# Side-chain swaps in a minibinder against an ImmA/IrrE family metallo-endopeptidase

The target was an ImmA/IrrE family metallo-endopeptidase from Mitsuokella jalaludinii.

Target sequence: MDIQKIARSIARKYQTTNPFQIAKERHIIVNYVPLGRAMGYHCYGYRQHFIILNQELDEFWARFVCAHELGHIILHPHVNTAFLLRSTLFSVDKIEKQANRFAIELLTAKSSFWCQQDDSMTVRECAARYGIPREFEELLAFYQ

Starting binder sequence: MKKSDAQQNVDKVVSIFENAEELSEEVIIKIIIHVIGFVVLILTGEISDKTEKQIKELRSIANEIKEKGNEEGHDLIYELLNKGEKRYEELKAQ

Co-folded model of the target and the binder:
């Protein structure tokens, strides 16, 4: 499974790397509620996919978690739902690794979002230039 | 493949409300969202005094459902609230 190719295809199809916009175009319900230590969750019901995000997430992490849950919907349509916990961001579980990889590849794709004018930049170079949380830089290095 | 506890609760909500003509699609989606959120709090053990707002929201939803004549939906929400209270008491007893 070539997750980078899939993420780039999705970004091209919807002309965005914004997971909220992609979810909207796919008619996926995205909402925020209190989730305690869980960062996100996805499920299916009433003929619709749901992405539920922790309302305490800042804008950056909400975008990452939305992309992660979107990755499950696209890559793992028949797999049991799982909560995304901060402790599982560095998961060795195959399904969670694939969803994290999808999120990373989507959010760092060469669209207007990150690297509009310099296709030679690495993901890490873009992160440093545009001010990305240190925890996300560690995540990028882990999944490099 | 077995369903998670969270998905099982979504399925139960859907089975009760899928043919409930007295409830709009928006209301049914709202029910699902709040049920999911509260179930996640139960399962992760995050039920605390900080979840009072979510409990009030679920009670408000249950009252709306009952006013529309859907007694089964009202009872489902209160069953969930009772599970939450039971879980909270379990966490306190540790």
């Amino acid at each position: 499974m070539d997750i980078q190719k899939i993420a780039r295809s999705i970004a091209r199809k919807y002309q965005t790397t914004n997971p909220f916009q992609i979810a909207k175009e796919r008619h996926i319900i995205v909402n925020y509620v209190p989730l305690g230590r869980a960062m996100g969750y996805h499920c299916y019901g009433y003929r619709q996919h749901f992405i539920i995000l922790n309302q305490e997430l800042d804008e950056f992490w909400a975008r990452f978690v939305c992309a992660h849950e979107l990755g499950h919907i696209i890559l793992h349509p028949h797999v049991n739902t799982a909560f995304l916990l901060r402790s599982t961001l560095f998961s060795v579980d195959k399904i969670e690794k694939q969803a994290n990889r999808f999120a990373i590849e989507l959010l760092t794709a060469k669209s207007s979002f990150w690297c509009q004018q310099d296709d030679s930049m690495t993901v890490r170079e873009c992160a440093a230039r545009y001010g990305i949380p240190r925890e996300f830089e560690e995540l990028l290095a882990f999944y490099q | 493949m077995k369903k998670s506890d969270a998905q099982q609760n979504v399925d139960k909500v859907v089975s009760i409300f899928e043919n409930a003509e007295e409830l709009s699609e928006e209301v049914i989606i709202k029910i699902i969202i709040h049920v999911i959120g509260f179930v996640v709090l139960i399962l992760t053990g995050e039920i605390s005094d900080k979840t009072e707002k979510q409990i009030k929201e679920l009670r408000s939803i249950a009252n709306e459902i009952k006013e529309k004549g859907n007694e089964e939906g009202h009872d489902l929400i209160y069953e969930l609230l009772n599970k939450g209270e039971k879980r909270y008491e379990e966490l306190k007893a540790q």

All structures and binding outcomes here are computed predictions, with no measured affinities behind them.

1. The starting binder, serving as the baseline, received the swaps S4A and I36F. Its loop residue Ser4 had hydrogen-bonded to target Tyr41 and Thr81, while Ile36 in helix 2 had rested against target Tyr41, Cys43 and Ile52. The variant ranked far worse and was dropped. Ala4, lacking a hydroxyl, lost the hydrogen bonds, and Phe36 lost target Ile52, perhaps because a flat ring fitted poorly there. Binder Gln7 and Gln54 also lost their links to target Tyr41 and Pro34, respectively.

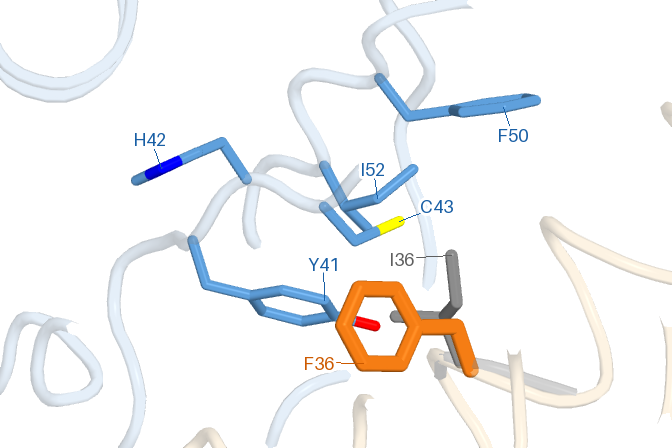
I36F beside target Tyr41, Cys43 and Ile52, with the old side chain gray, the new one orange and target residues blue. These views use one predicted model apiece and draw its polar contacts as dashes; the discussion ignores those that don't recur across predictions.

2. E25W, I33L, V40L and L43Y all fell in helix 2. Binder Glu25 had touched target Tyr46 and hydrogen-bonded to Gln48, and Ile33 had covered target Asn31, Phe50 and Ile52. Binder Val40 and Leu43 had shared target Phe83, with Val40 also reaching Leu35. Together the swaps were predicted to diminish binding greatly, and the baseline stood. No reliable pose emerged, so crowding by the larger side chains remained a conjecture.

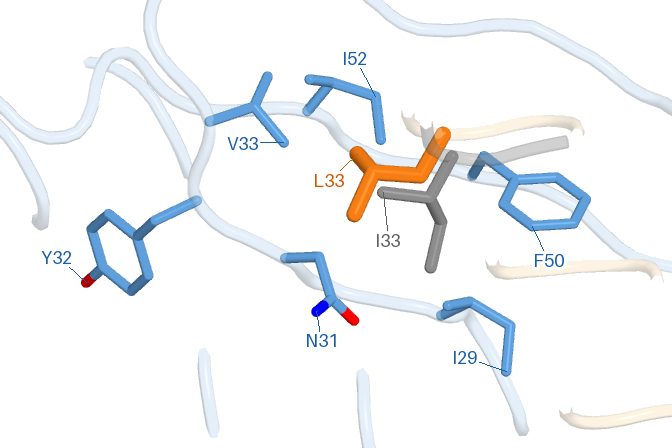
I33L overlaid on the baseline pose, near target Asn31, Phe50 and Ile52.

3. This variant combined M1L, K3R, E18T and I29L. Binder Met1 and Lys3 had only grazed the target around Asn80, as Glu18 had at Tyr46, whereas binder Ile29 had packed against the target's Ile29 and Phe50. It ranked far worse and was discarded. The binder could not be placed with confidence. Altered branching at position 29 was a plausible cause, though it was not tested alone.

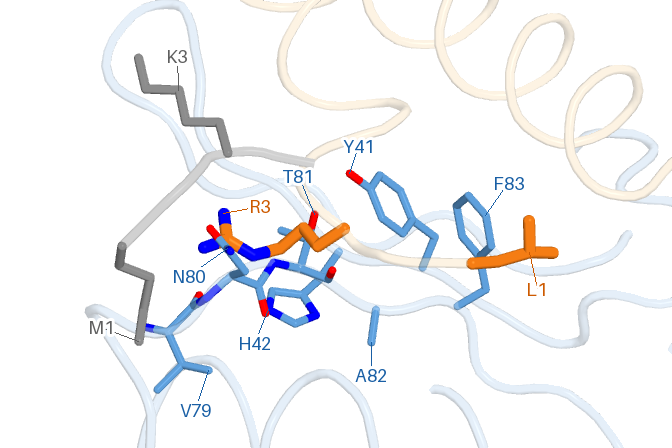
K3R and M1L superimposed on the baseline pose, near target Val79, Asn80 and Thr81.

4. K2S, A6S, V14I and K50N came together. Binder Lys2 had made a backbone hydrogen bond to target Asn80, Ala6 had faced target Tyr41 and Phe83, and Val14 had met target Gly45 and Tyr46. Binder Lys50 had no consistent partner. The set was predicted to destabilize the complex severely and was not kept. With the pose uncertain, no particular contact could explain the loss.

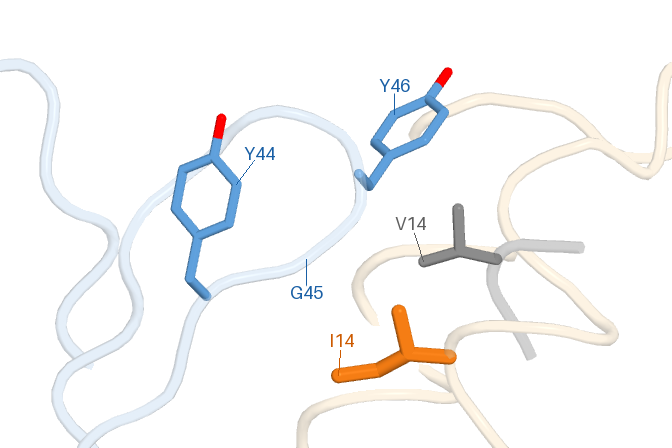
V14I with target Tyr44, Gly45 and Tyr46.

5. The swaps were M1E, E25M, I33V and L41F. Binder Met1 had been peripheral, but along helix 2, Glu25 had engaged target Tyr46 and Gln48, Ile33 the strands around target Phe50, and Leu41 target Leu35. Predicted binding was sharply diminished, leaving the baseline unchanged. No dependable arrangement was found. Shrinking one hydrophobic side chain while enlarging another may have made the helix face uneven.

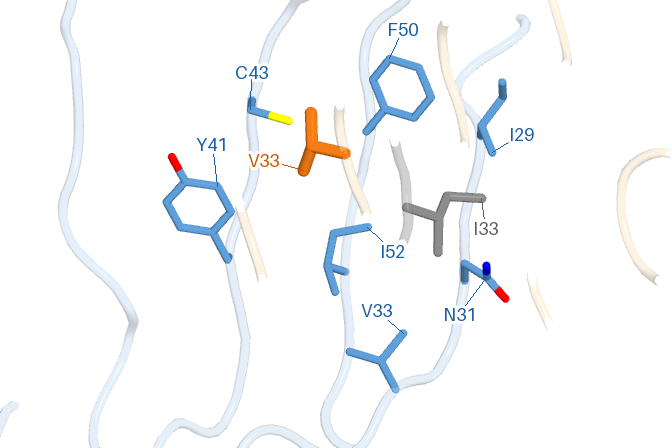
I33V among target Asn31, Phe50 and Ile52.

6. A6V, I28L, I32V and E46R were applied next. Binder Ala6 had adjoined target Tyr41 and Phe83, while Ile28 and Ile32 had leaned on target Tyr46, Ile32 also on Phe50. In a binder loop, Glu46 had touched target Gly36 and formed a salt bridge with Arg37. The combination was predicted to be very harmful and was set aside. It gave no trustworthy pose, though placing arginine opposite target Arg37 could have turned attraction into repulsion.

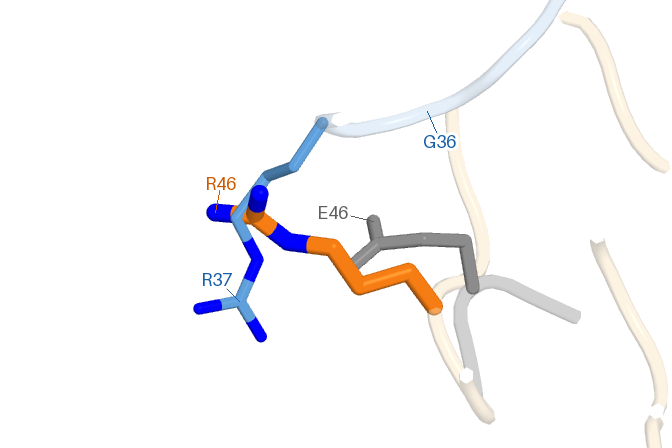
E46R laid over the baseline pose, beside target Gly36 and Arg37.

7. This variant carried K2I, E18S, I28L and L41F. Binder Lys2 had bonded through its backbone to target Asn80, Glu18 had skimmed target Tyr46, Ile28 had pressed on that ring, and Leu41 had met target Leu35. It ranked far worse, so the baseline remained. Its binding mode was unresolved. L41F, shared with variant 5, may have been too bulky, but other swaps accompanied it both times.

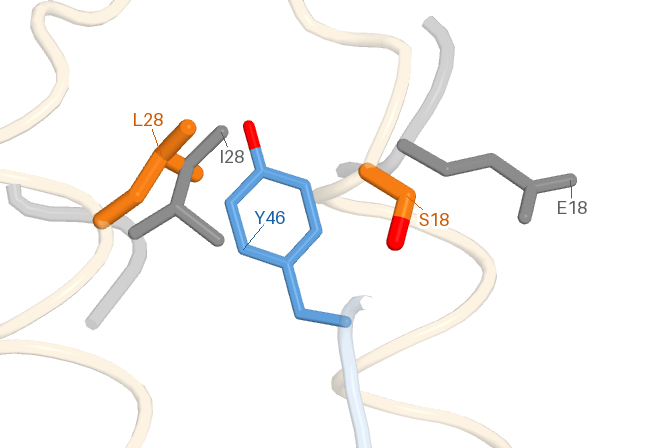
E18S and I28L placed on the baseline pose, next to target Tyr46.

8. K2L, Q7R, L41I and E46K were combined. Binder Gln7 in helix 1 had formed backbone-mediated hydrogen bonds with target Tyr41 and Tyr44, while Lys2, Leu41 and Glu46 had engaged target Asn80, Leu35 and Arg37, respectively. The swaps were predicted to destabilize the complex strongly and were abandoned. No credible pose resulted. As in variant 6, a positive charge facing target Arg37 was a possible liability.

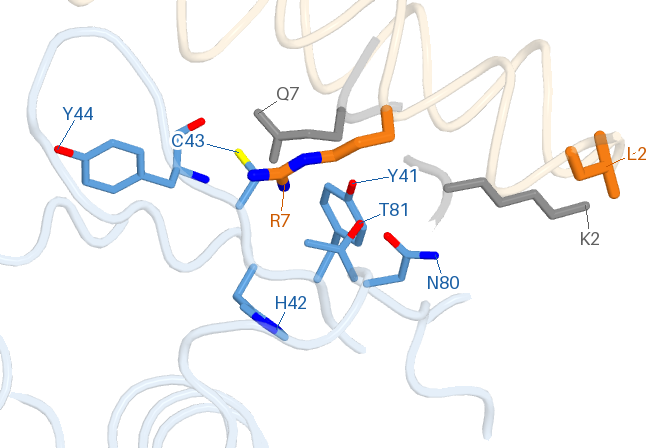
Q7R and K2L mapped onto the baseline pose, with target Tyr41, Tyr44 and Asn80.

9. E25K, I33M, I36V and E46T altered both polar and hydrophobic contacts. Binder Glu25 had hydrogen-bonded to target Gln48, Glu46 had paired with target Arg37, and Ile33 and Ile36 had covered the strands around target Ile52. The variant ranked worse and was not retained. Met33 additionally reached target Val33, but Lys25 lost the Gln48 bond, Val36 lost Cys43 and Thr46 lost Arg37. Binder Gln54 also left target Pro34. These losses probably outweighed any benefit from methionine's reach.

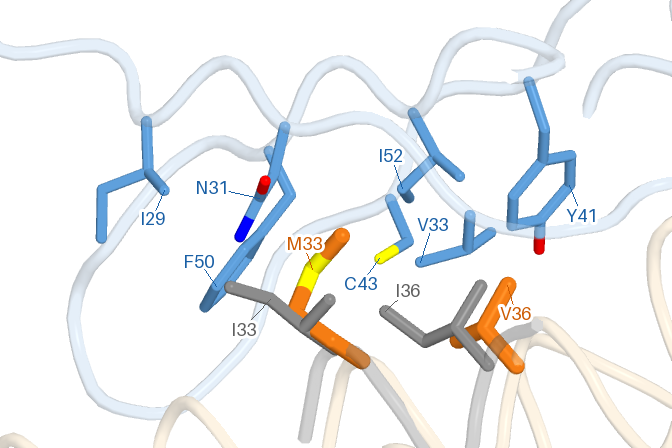
I33M and I36V with target Val33, Tyr41, Cys43 and Ile52.

10. E18M and E25F replaced two binder glutamates with hydrophobic residues. Glu18 had brushed target Tyr46, while Glu25 had lain against it and bonded to target Gln48. The pair was predicted to diminish binding greatly and was rejected. The pose was indeterminate. Phenylalanine's side chain could not reproduce glutamate's hydrogen bonding, which may have mattered more than the added nonpolar surface.

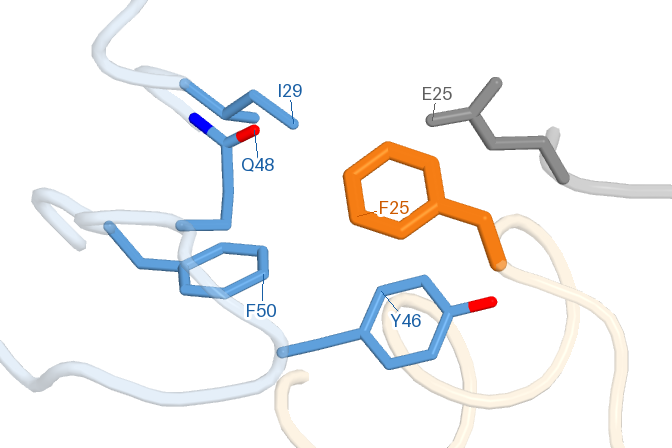
E25F near target Tyr46, Gln48 and Phe50.

11. I28Y and L43W put aromatic residues on helix 2, where Ile28 had contacted target Tyr46 and Leu43 had contacted target Phe83. The pair was predicted to boost binding, and this variant became the baseline. Each ring kept its predecessor's partner, but the binder shifted. In helix 1, Asp5 and Gln8 now met target Pro34, and Asp5 hydrogen-bonded to the backbone of target Gly36. Binder Ala6 left target Tyr41 and Phe83, and Gln7 lost its bond to Tyr41. Broader aromatic packing may have favored the new seating, although the two swaps could not be separated.

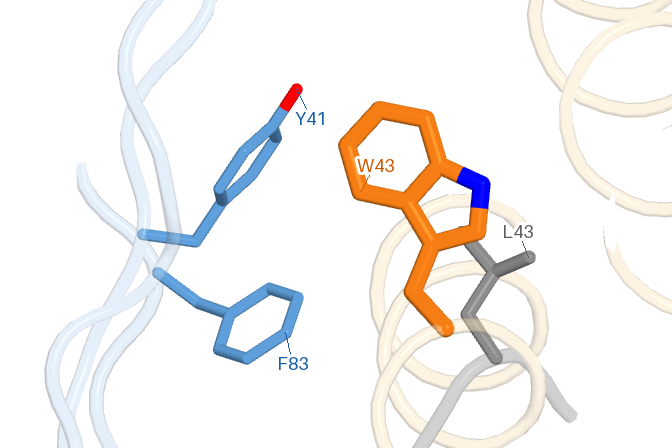
L43W beside target Tyr41 and Phe83.

12. The new baseline received E25I, G37A, E72K and L76R. Binder Glu25 and Glu72, the latter in helix 4, had each touched target Tyr46 and formed a salt bridge with Arg47. Binder Gly37 had lain just within reach of target Val33 to Leu35, and Leu76 had covered target Gly45. The variant ranked far worse and was dropped. Its placement was unreliable, but removing both acidic partners of target Arg47, and making one positive, likely contributed.

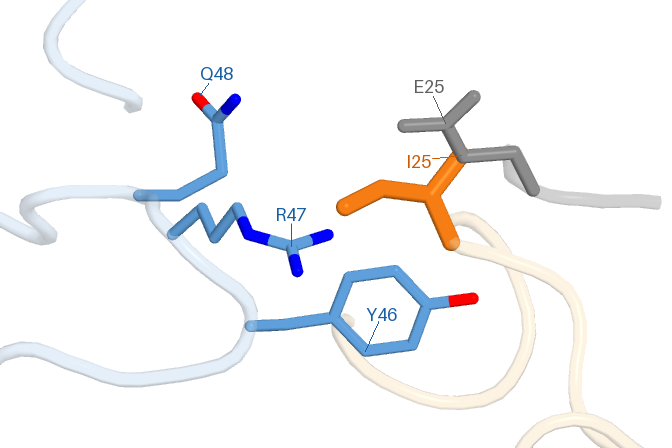
E25I with target Tyr46, Arg47 and Gln48.

13. D5L was paired with I29N. Binder Asp5 had touched target Pro34 and bonded to the Gly36 backbone, and binder Ile29 had packed against target Ile29 and Tyr46. The swaps were predicted to be harmful and were not carried forward. Leu5 kept Pro34 but lost the hydrogen bond. Asn29 traded Tyr46 for target Phe50, and binder Glu25 and Tyr28 also lost Tyr46, suggesting that isoleucine had helped organize the packing around this ring.

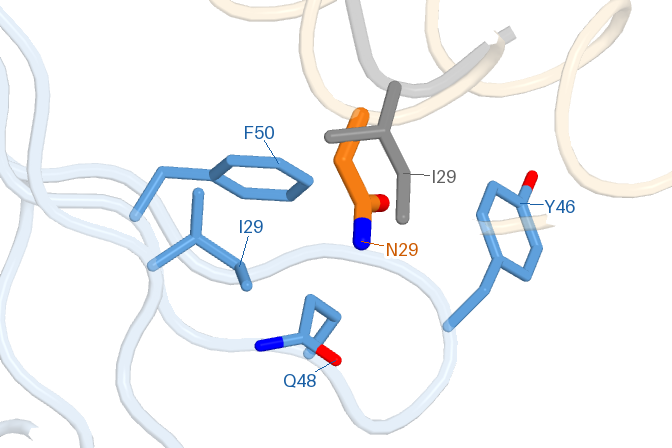
I29N among target Ile29, Tyr46 and Phe50.

14. E25S, Y28H, I33V and G37S modified helix 2. Binder Glu25 and Tyr28 had contacted target Tyr46, with Glu25 also bridging to Arg47. Binder Ile33 had covered target Asn31, Phe50 and Ile52, and Gly37 had grazed target Val33 to Leu35. This variant ranked far worse, and the baseline held. Ser25 lost the salt bridge and Val33 of the binder lost Ile52, while His28 kept Tyr46. The pose moved, giving binder Ser37 and Ile32 backbone hydrogen bonds to target Tyr41 but detaching Asp5 and Gln8 from the target's Pro34 loop. The new bonds apparently did not compensate.

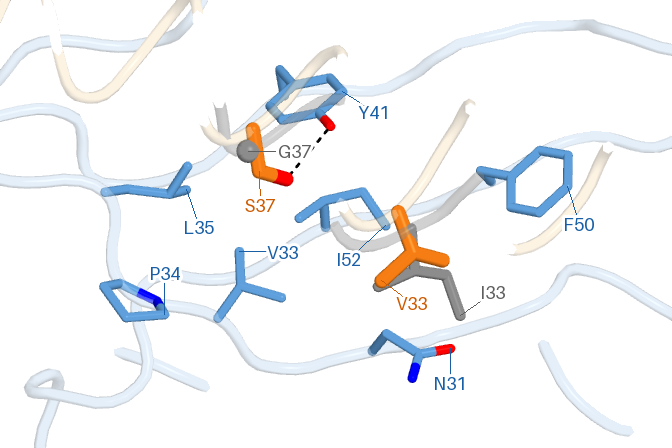
I33V and G37S near target Val33, Tyr41, Phe50 and Ile52.

15. H34R, W43L, N70D and L76F were introduced together. Binder His34 had touched target Val33, Trp43 target Phe83, and Leu76 target Gly45, while the loop residue Asn70 had hydrogen-bonded to target Tyr46. The set was predicted to stabilize the complex, and all four swaps entered the baseline. Arg34 and the restored Leu43 kept the same partners, Asp70 added packing to its Tyr46 bond, and Phe76 spanned target Tyr44 and Gly45. Binder Ile29 also gained target Gln48, and Lys83 hydrogen-bonded to target Tyr41. Fuller engagement of helix 4 was a plausible reason, though no swap was isolated.

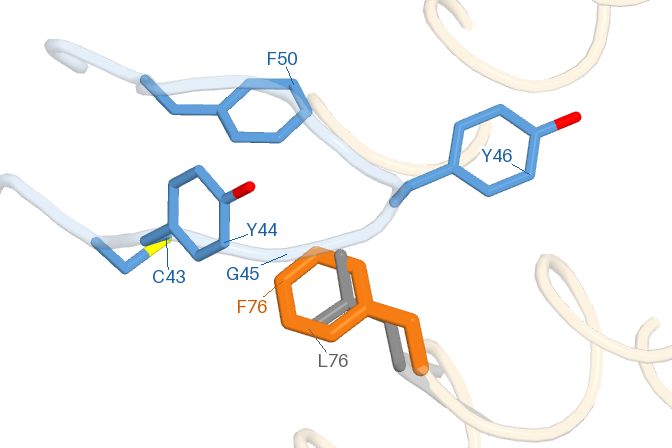
L76F alongside target Tyr44, Gly45 and Tyr46.

16. I36V and F76H were made on this baseline. Binder Ile36 had nestled among target Tyr41, Cys43, Phe50 and Ile52, and Phe76 had lain across target Tyr44 and Gly45. Predicted binding was greatly diminished, and neither swap was kept. Val36 lost Cys43 and Phe50, His76 lost Tyr44, and binder Ile29 and Ile32 came away from target Tyr46. Smaller, less hydrophobic side chains seemed to loosen the interface beyond their own sites.

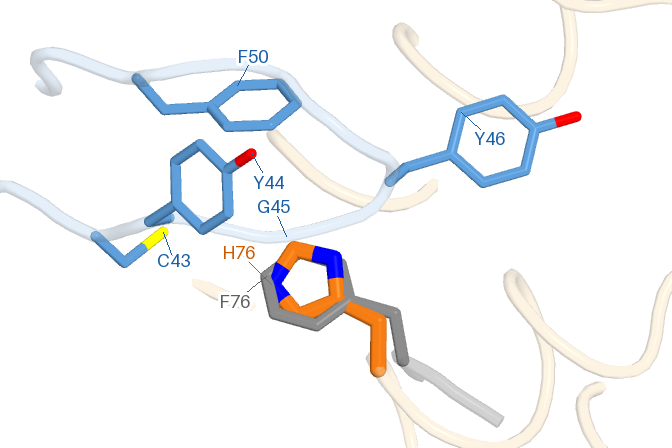
F76H with target Tyr44, Gly45 and Tyr46.

17. This variant comprised N9W, G45Q, D70H and F76K. Binder Asn9 had hydrogen-bonded to the backbone of target Pro34, Asp70 had bonded to target Tyr46, and Phe76 had covered target Tyr44 and Gly45. The binder's own Gly45 had made no lasting contact. The swaps were predicted to be highly harmful and were discarded. No pose was well supported. As in variant 12, a charge at position 76 may have been ill suited to a packing role.

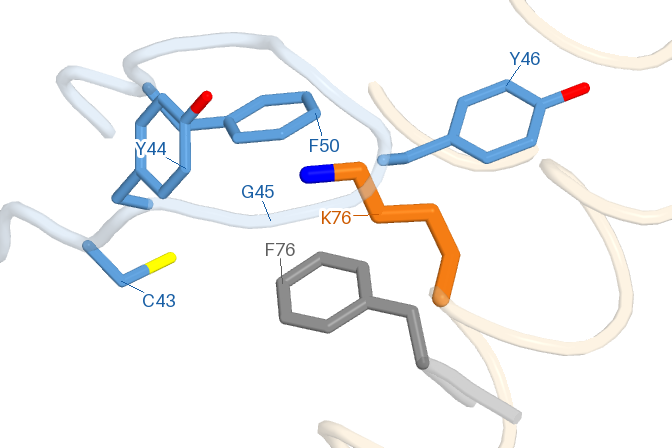
F76K overlaid on the baseline pose, near target Tyr44 and Gly45.

18. R34L, I36V, E72L and G73R affected helices 2 and 4. Binder Arg34 had met target Val33, Ile36 had filled the site around target Cys43, Glu72 had paired with target Arg47, and Gly73 had scarcely reached target Tyr46. The variant ranked worse and was not adopted. Arg73 gained packing and a hydrogen bond with Tyr46, but Leu34 had no stable partner, Val36 again lost Cys43 and Phe50, and Leu72 lost Arg47. Binder Ile29 also left target Tyr46 and Gln48. The local gain probably could not offset these wider losses.

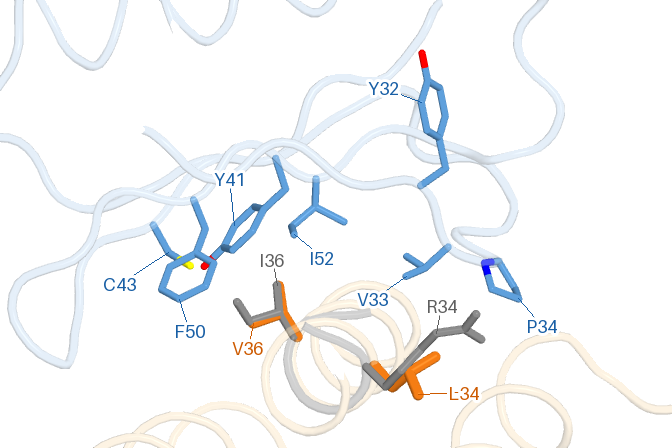
I36V and R34L with target Val33, Cys43, Phe50 and Ile52.

Variant 15 was the best design overall. It differed from the start by I28Y, H34R, N70D and L76F, ranked far better than that design, and had a confidently predicted interface.

Final binder sequence: MKKSDAQQNVDKVVSIFENAEELSEEVYIKIIIRVIGFVVLILTGEISDKTEKQIKELRSIANEIKEKGDEEGHDFIYELLNKGEKRYEELKAQ

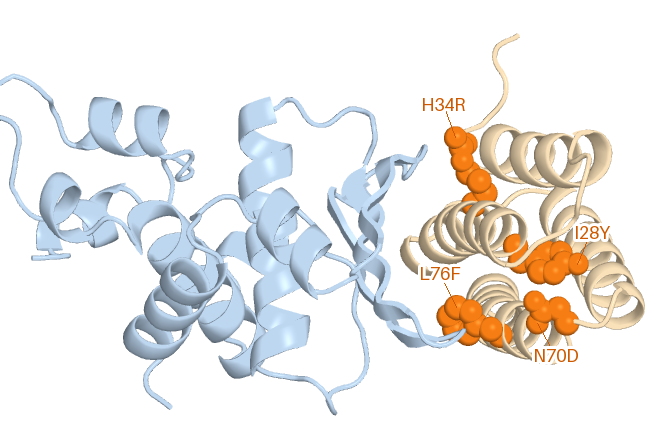
The final complex, with the target pale blue, the binder pale orange and side chains that differ from the start as orange spheres.

The predictions favored a hydrophobic helix laid across the target's strands. Binder isoleucines 29, 32, 33 and 36 formed its center, together covering target Ile29, Tyr41, Cys43, Tyr46, Phe50 and Ile52. Binder Val40, Leu41 and Leu43 extended it to target Leu35 and Phe83, where the best design did not need tryptophan. Aromatic residues were favored at binder position 28, against target Tyr46, and at position 76, against target Tyr44 and Gly45.

Around this center, the predictions favored matched polar groups: binder Asp5 and Asn9 for the backbone of target Gly36 and Pro34, Asp70 for target Tyr46, Glu72 for target Arg47, and Lys83 for target Tyr41. They disfavored variants that replaced binder Glu25, reshaped Ile33, Ile36 or Leu41, put polar or charged residues at 29 or 76, or removed the acid at 72. Because every variant carried several swaps, these preferences remained inferences from combinations.